# A helical minibinder against a carboxypeptidase regulatory-like domain

The surface covered by the binder is a patchwork of strands and loops, with methionines and prolines lying among small polar and acidic residues. It belongs to a carboxypeptidase regulatory-like domain-containing protein from an Acidobacteriota bacterium, and the sequence may represent just one domain of that protein. The structures and binding outcomes described here all come from computation, and none has been measured.

Target sequence: MRDDGGELDGTISSSGQQNSAPGSGSGPRAFVYCVPLPESAGQFQPLVVSEDGKFNAQMMAPGDYRILAFSVQQPNLPYRDAEAMKAYESQGQVVHLSAGQKTTVQLQSVISAE

Starting minibinder, 76 residues: SSKYKYWLELAQKLFNEFVEFAKKNRDTKEIAHEYYFAMQLILNAGKKNGISKKKIRKVFRYYRKLYKKIIKKVEQ

Backbone model:
């Protein structure tokens, strides 16, 4: 029997990272949300981006996702509300995850929440 | 192997919660997302507790068999 979940490997480009402190940081650099398209439950917990701009998820349900990165956690992201999610249509990357396959993505920006 | 026993008990609790969810739902897309979310939690707990990949895959193979039966029953 083989694993039939999708795996996502990702990076955030250096132009999209926020790093103002010299040396090692102690906090997460970004929070990545994998939002199913067009509907269904999204990811309940963000993926934490490491200091080198990398993130990974395993055992993802097969399907289409918009991969979004934020500078702060988004506990109220309206991922089930298609009208509210139109605000993010031009952001992140859309990926298709297939059973038992690894997909790679590079995000160009991190959304700054104020 | 107290870490393996602990992890396996957690895994069974999480999978049983998924089964209860699936009993109350007819939307196979929602059932699939709930299943994979439960498996993500179990996988991450296994990694944190140092459970070998081989042992995790063996347990997941068993859960996948049960999951596929659930999905087939709902799709009928």
């Amino acid at each position: 029997m083989r694993d039939d979940g999708g795996e996502l490997d990702g990076t955030i480009s250096s132009s999209g990272q926020q790093n103002s402190a010299p040396g090692s940081g102690s906090g997460p650099r970004a929070f990545v949300y994998c939002v199913p398209l067009p509907e269904s439950a999204g990811q309940f917990q963000p993926l934490v981006v490491s200091e080198d701009g990398k993130f990974n998820a395993q055992m993802m349900a097969p399907g289409d996702y918009r991969i979004l990165a934020f500078s702060v956690q988004q506990p109220n992201l309206p991922y089930r509300d298609a009208e509210a999610m139109k605000a993010y249509e031009s952001q992140g990357q859309v990926v298709h995850l297939s059973a038992g396959q690894k997909t790679t993505v590079q995000l160009q920006s991190v959304i700054s929440a104020e | 192997s107290s870490k393996y026993k602990y992890w396996l008990e957690l895994a069974q609790k999480l999978f049983n919660e998924f089964v209860e969810f699936a009993k109350k739902n007819r939307d196979t897309k929602e059932i699939a997302h709930e299943y994979y979310f439960a498996m993500q939690l179990i996988l991450n707990a296994g990694k944190k507790n140092g459970i070998s990949k081989k042992k995790i895959r063996k347990v997941f193979r068993y859960y996948r068999k049960l999951y596929k039966k659930i999905i087939k029953k709902v799709e009928q």

At the outset, the binder's second helix runs across the target, with its H33 near target P36 and Y65 and its Y36 on target M59 through P62. The third helix reaches the target's N-terminal loop. Each trial makes substitutions in the current lead, the best design up to that point, and is judged against it.

## The third helix and the centre of the interface

Trial 1 combines R57K and K65R, and the variant is predicted to bind no differently from the starting design. Both substitutions keep a positive charge on the third helix. Position 57 only grazes target M1 as either residue, and position 65 makes no lasting contact, so the interface has little to gain or lose.

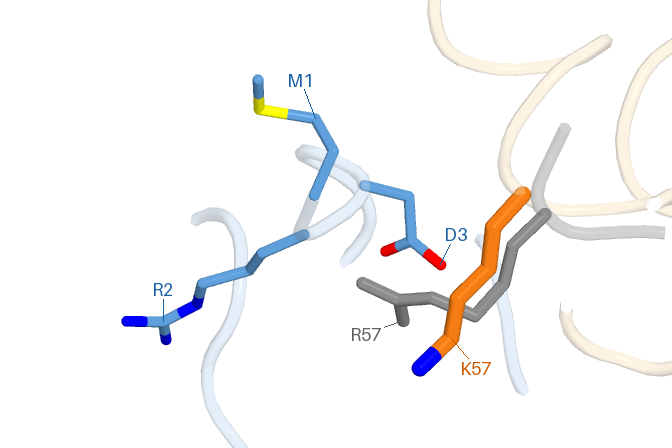
R57K beside target M1, R2 and D3, with the old side chain gray, the new one orange and the target's residues blue. These views use one predicted model apiece and draw its polar contacts as dashes; some don't hold up in repeat predictions, and the text doesn't count them.

In trial 2, Y36W and R64W together appear strongly to disfavor binding in the prediction. Binder Y36 had hydrogen-bonded to target D4 and packed against D4, G5 and M59 through P62, while binder R64 rested on D4. With two tryptophans, no reliable bound arrangement emerges. A larger ring may not fit the closely surrounded site of Y36, but either substitution could be responsible.

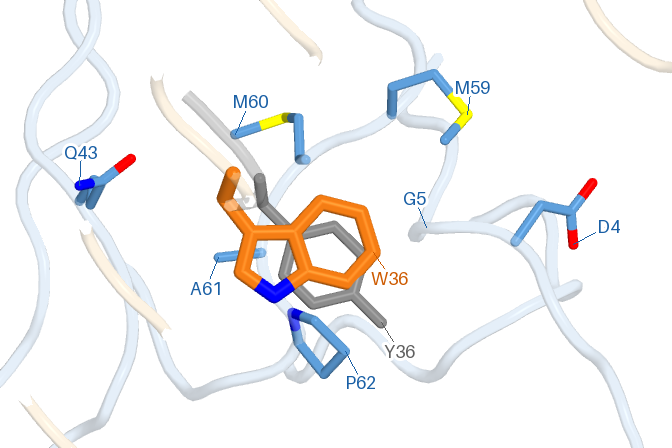
Y36W with target D4, G5, Q43 and M59 through P62.

## Along the second helix

In trial 3, E30D strengthens the predicted interaction, and this variant becomes the current lead. The glutamate simply lay against target S40. Aspartate, one methylene shorter, hydrogen-bonds to S40 and to the backbone of A41 and packs against both, while binder E34 gains a bond to the backbone of target Q43. The shorter side chain probably lets the helix sit more comfortably against this loop.

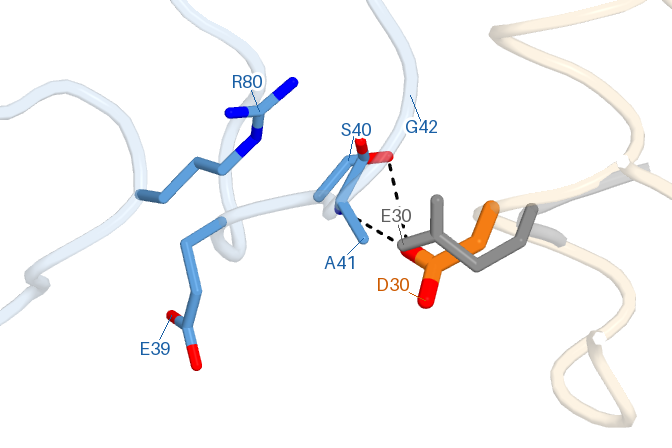
E30D with target E39 through G42 and R80.

With K47S in place in trial 4, the modelled binder plausibly binds as well as the current lead, which is retained. Serine loses the lysine's hydrogen bond to target Q58 and finds no regular partner. That bond seems dispensable, although small shifts elsewhere, including a new contact between binder F21 and target A41, may offset its loss.

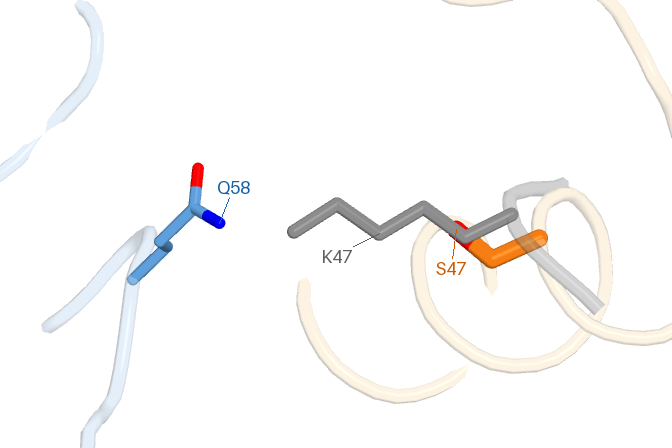
K47S beside target Q58.

Trial 5 pairs A32L with N44Q, giving a variant that is predicted to bind better and becomes the current lead. Leucine packs against target A61, which alanine scarcely reached. Glutamine at binder position 44 hydrogen-bonds to target Q45, where asparagine had no steady partner. Binder R64 also gains a salt bridge to target D3. Both longer side chains appear to close a gap, but their contributions cannot be separated.

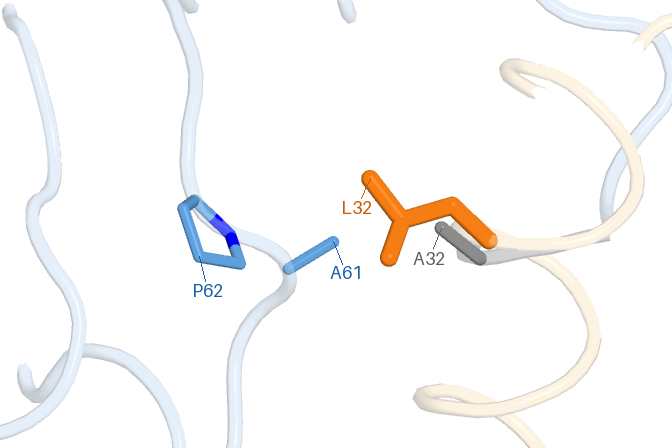
A32L beside target A61 and P62.

Taken on its own in trial 6, H33Q is computed to be about neutral for binding and is not adopted. Histidine packed against target P36, S40, A61 and Y65. Glutamine keeps the P36 contact, touches G42, and hydrogen-bonds to Y65 and the backbone of Q43. Polar bonds seem to make up for the lost ring packing.

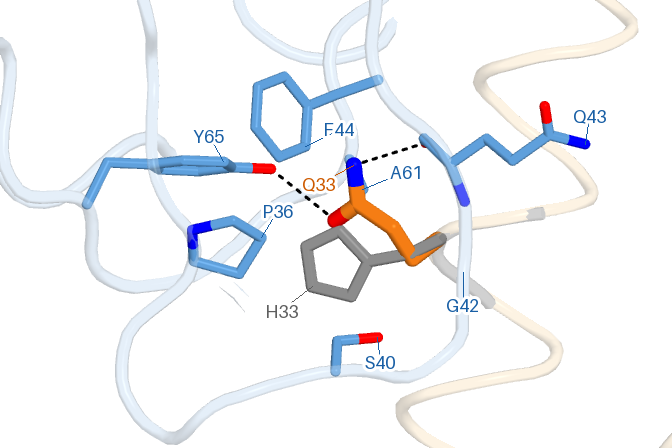
H33Q among target P36, S40, G42, Q43, F44, A61 and Y65.

## Around target D3, F44 and A61

In trial 7, R64N preserves the predicted interaction and leaves the current lead in place. Asparagine still lies against target D3 but, being uncharged, cannot form the arginine's salt bridge. This ion pair apparently adds little, as is common where water competes for both charges.

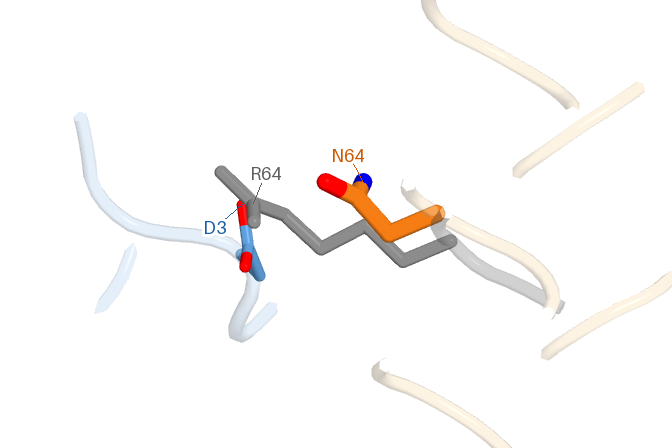
R64N beside target D3.

With F37Y in trial 8, the binder is expected to hold the target about as well as before, and phenylalanine stays. Both rings pack against target Q43, F44 and Q45. The added hydroxyl gains no hydrogen bond, which suggests that the shared aromatic surface does the work.

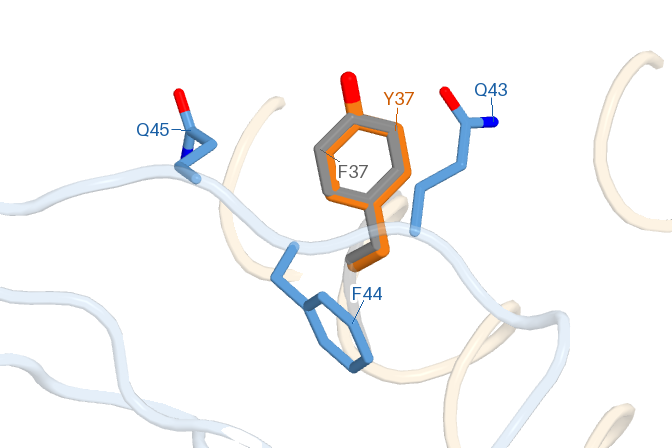
F37Y against target Q43, F44 and Q45.

For the L32Y variant of trial 9, predicted binding is essentially unchanged, so leucine is kept. Tyrosine retains the contact with target A61, extends it to P62 and hydrogen-bonds to the P62 backbone. These gains may be cancelled elsewhere, since binder D30 stops packing on target S40 and binder Q40 loses its bond to the backbone of target M59.

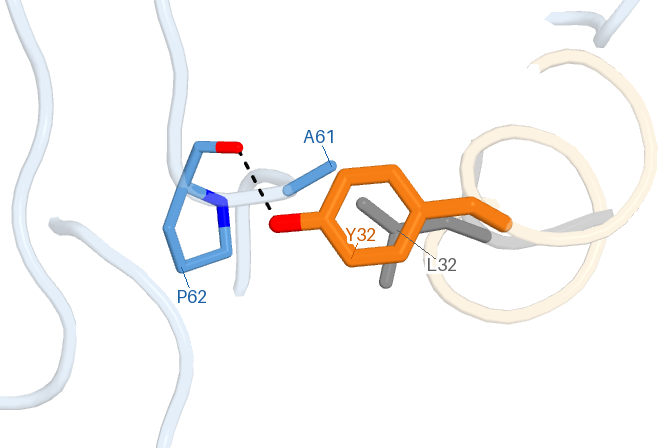
L32Y beside target A61 and P62.

Taken as a pair in trial 10, L32M and F37D are predicted to disfavor binding and are set aside. Methionine packs on target A61 as leucine did. Aspartate touches target Q43 and bonds to its backbone but gives up the ring's contacts with F44 and Q45, and binder Q44 loses its bond to target Q45. Replacing an aromatic surface with a small charged group is the likelier cause, though this trial does not isolate it.

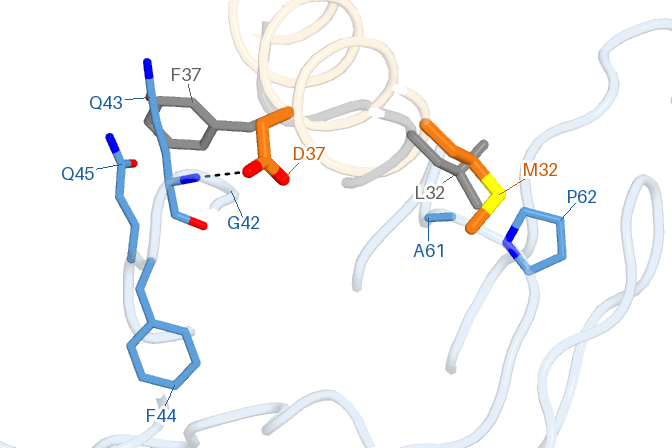
F37D and L32M with target G42 through Q45, A61 and P62.

## The target loop from P38 to Q43

In trial 11, K29Y strengthens the modelled interaction and is carried into the current lead. Lysine touched only target P38. Tyrosine packs on both P38 and S40 and hydrogen-bonds to the P38 backbone, while binder F21 comes to rest on target A41. Aromatic rings pack well against proline, and a rigid ring with a polar tip probably suits this loop better than a flexible lysine.

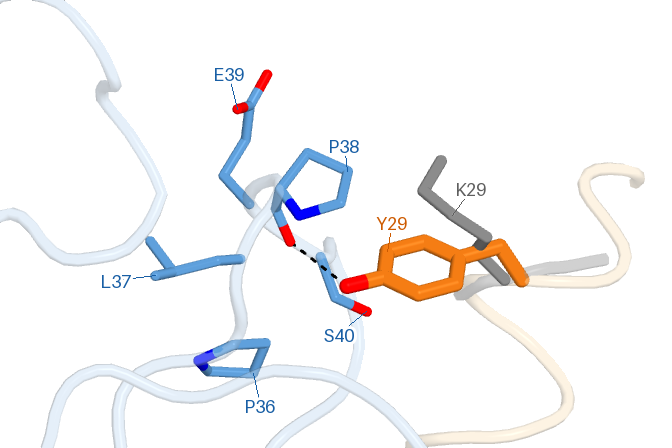
K29Y along target P36 through S40.

With D30S in trial 12, predicted binding stays about the same, and aspartate is retained. Serine keeps the packing and backbone hydrogen bond at target A41. It loses the bond to target S40, but binder H33 now supplies one. A negative charge therefore seems unnecessary at position 30.

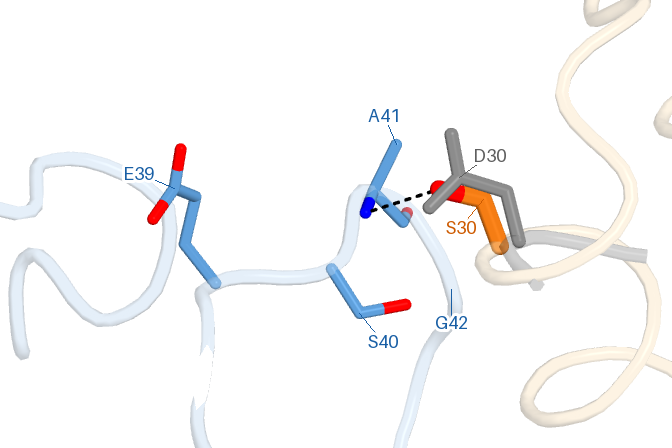
D30S beside target E39 through G42.

Trial 13 combines D30E with Q40S, and the variant is predicted to bind worse than the current lead. Glutamate maintains the hydrogen bonds to target S40 and A41. Serine at binder position 40, however, hardly reaches target Q58 and M59, where glutamine had bonded to the Q58 backbone and packed on M59. Binder F21, E34 and Q44 each lose a contact too. Both substitutions may contribute, since glutamate was already less favorable than aspartate in trial 3.

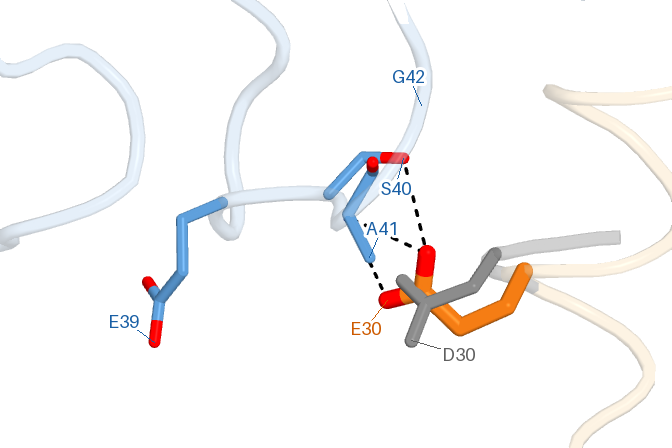
D30E beside target E39 through G42.

In trial 14, Y29I and D30E together are computed to disfavor binding heavily. Isoleucine loses the tyrosine's hold on target P38 and S40 and merely brushes A41. Glutamate packs on A41 without either of the aspartate's hydrogen bonds. With these neighbours changed at once, the binder appears to lose much of its grip on the loop, although the share due to each is unknown.

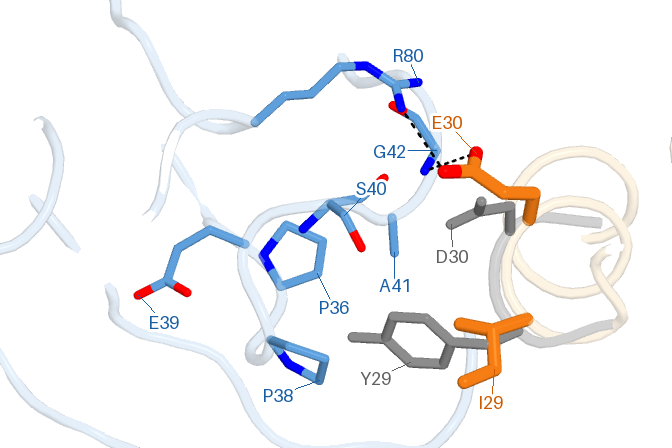
D30E and Y29I with target P36, P38 through G42 and R80.

In trial 15, E34S with F37Q weakens the predicted interaction. Glutamate had packed on target Q43 and bonded to its side chain and backbone, whereas serine touches G42 and bonds to it only through the main chain. Glutamine at position 37 packs on target F44 and bonds to its backbone but lacks the ring's contacts with Q43 and Q45. The shared retreat from Q43 may explain the loss, which cannot be assigned to one substitution.

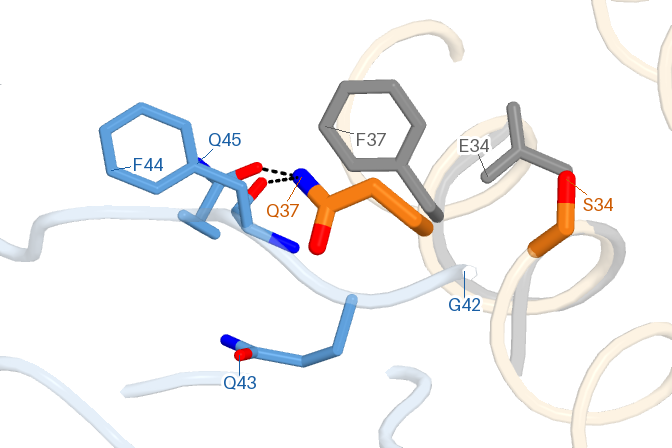
F37Q and E34S with target G42 through Q45.

With D30N in trial 16, the modelled binder plausibly binds just as well, and the current lead stands. Asparagine reproduces the aspartate's hydrogen bonds to target S40 and the A41 backbone, along with its packing on A41. As with serine, short reach and hydrogen bonding seem to matter more than charge.

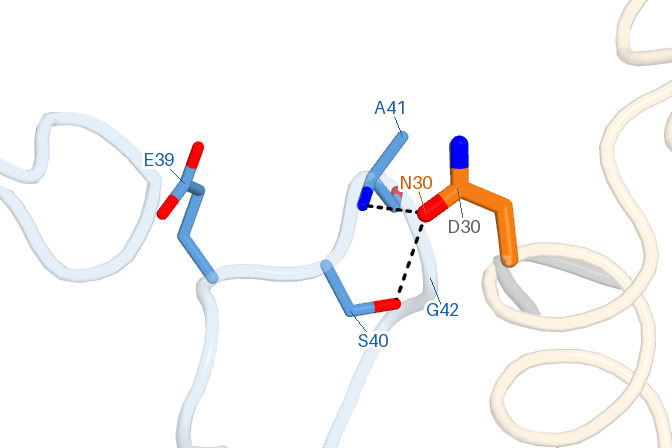
D30N beside target E39 through G42.

For the D30R variant of trial 17, the interface is predicted to be weaker. Arginine loses the aspartate's contacts with target S40 and A41 and brings its positive charge near target R80. Binder Y29 and H33 also slip off target S40. Excess length and charge repulsion are both reasonable explanations.

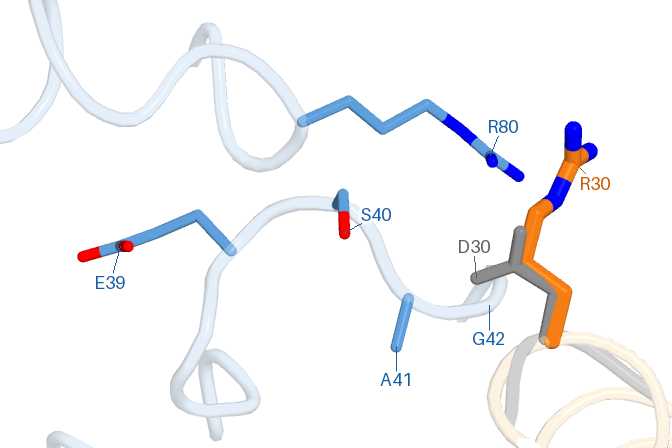
D30R with target E39 through G42 and R80.

## Beside target A61 and P62

Taken on its own in trial 18, L32K is predicted to disfavor binding severely. Lysine still packs on target A61 and even adds a hydrogen bond to the P62 backbone, so its own contacts do not explain the result. Binder Y29, however, loses its hold on target P38 and S40. A charge beside this nonpolar patch may shift the helix, since uncharged tyrosine made a similar bond without penalty.

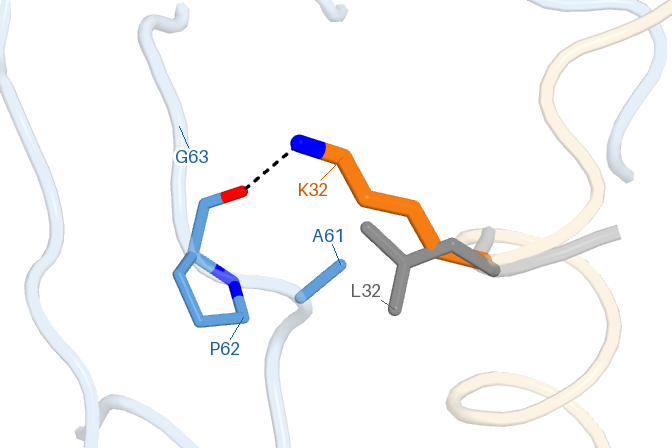
L32K beside target A61, P62 and G63.

## What the target asks of a binder

The best design overall is that of trial 11, which carries K29Y, E30D, A32L and N44Q. It is predicted to bind far better than the starting design, and its interface is modelled with confidence.

Final sequence: SSKYKYWLELAQKLFNEFVEFAKKNRDTYDILHEYYFAMQLILQAGKKNGISKKKIRKVFRYYRKLYKKIIKKVEQ

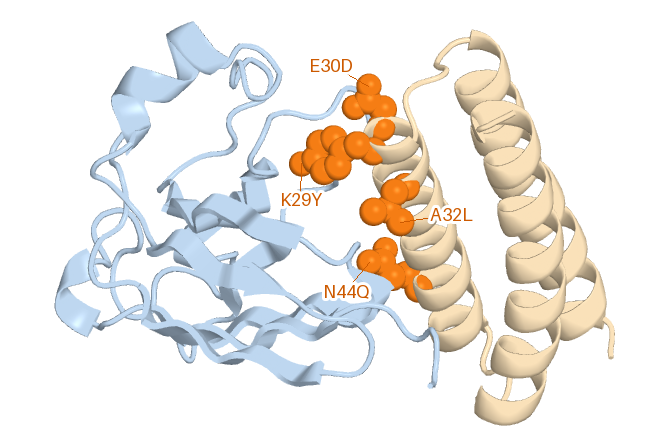
The whole final complex, with the target pale blue, the binder pale orange and the side chains that differ from the start as orange spheres.

The predictions favor an interface carried by the binder's second helix. Against the target's P38 to A41 loop, they prefer tyrosine at binder position 29 and a short polar residue at 30, whether aspartate, asparagine or serine. Position 32 suits a sizeable uncharged side chain, such as leucine or tyrosine, over target A61. Position 33 accepts histidine or glutamine, and position 37 suits phenylalanine or tyrosine against target Q43 through Q45. Binder Y36, E34, Q40 and Q44 also seem worth keeping, though they were changed only in pairs. Binder positions 47, 57, 64 and 65 appear more tolerant, accepting small polar or conservative replacements.

The clearest things to avoid in these predictions are lysine at binder position 32 and long side chains at 30, notably arginine near target R80. The paired trials also argue against losing the rings at 29 or 37, shortening 34 or 40, and placing tryptophans at both 36 and 64.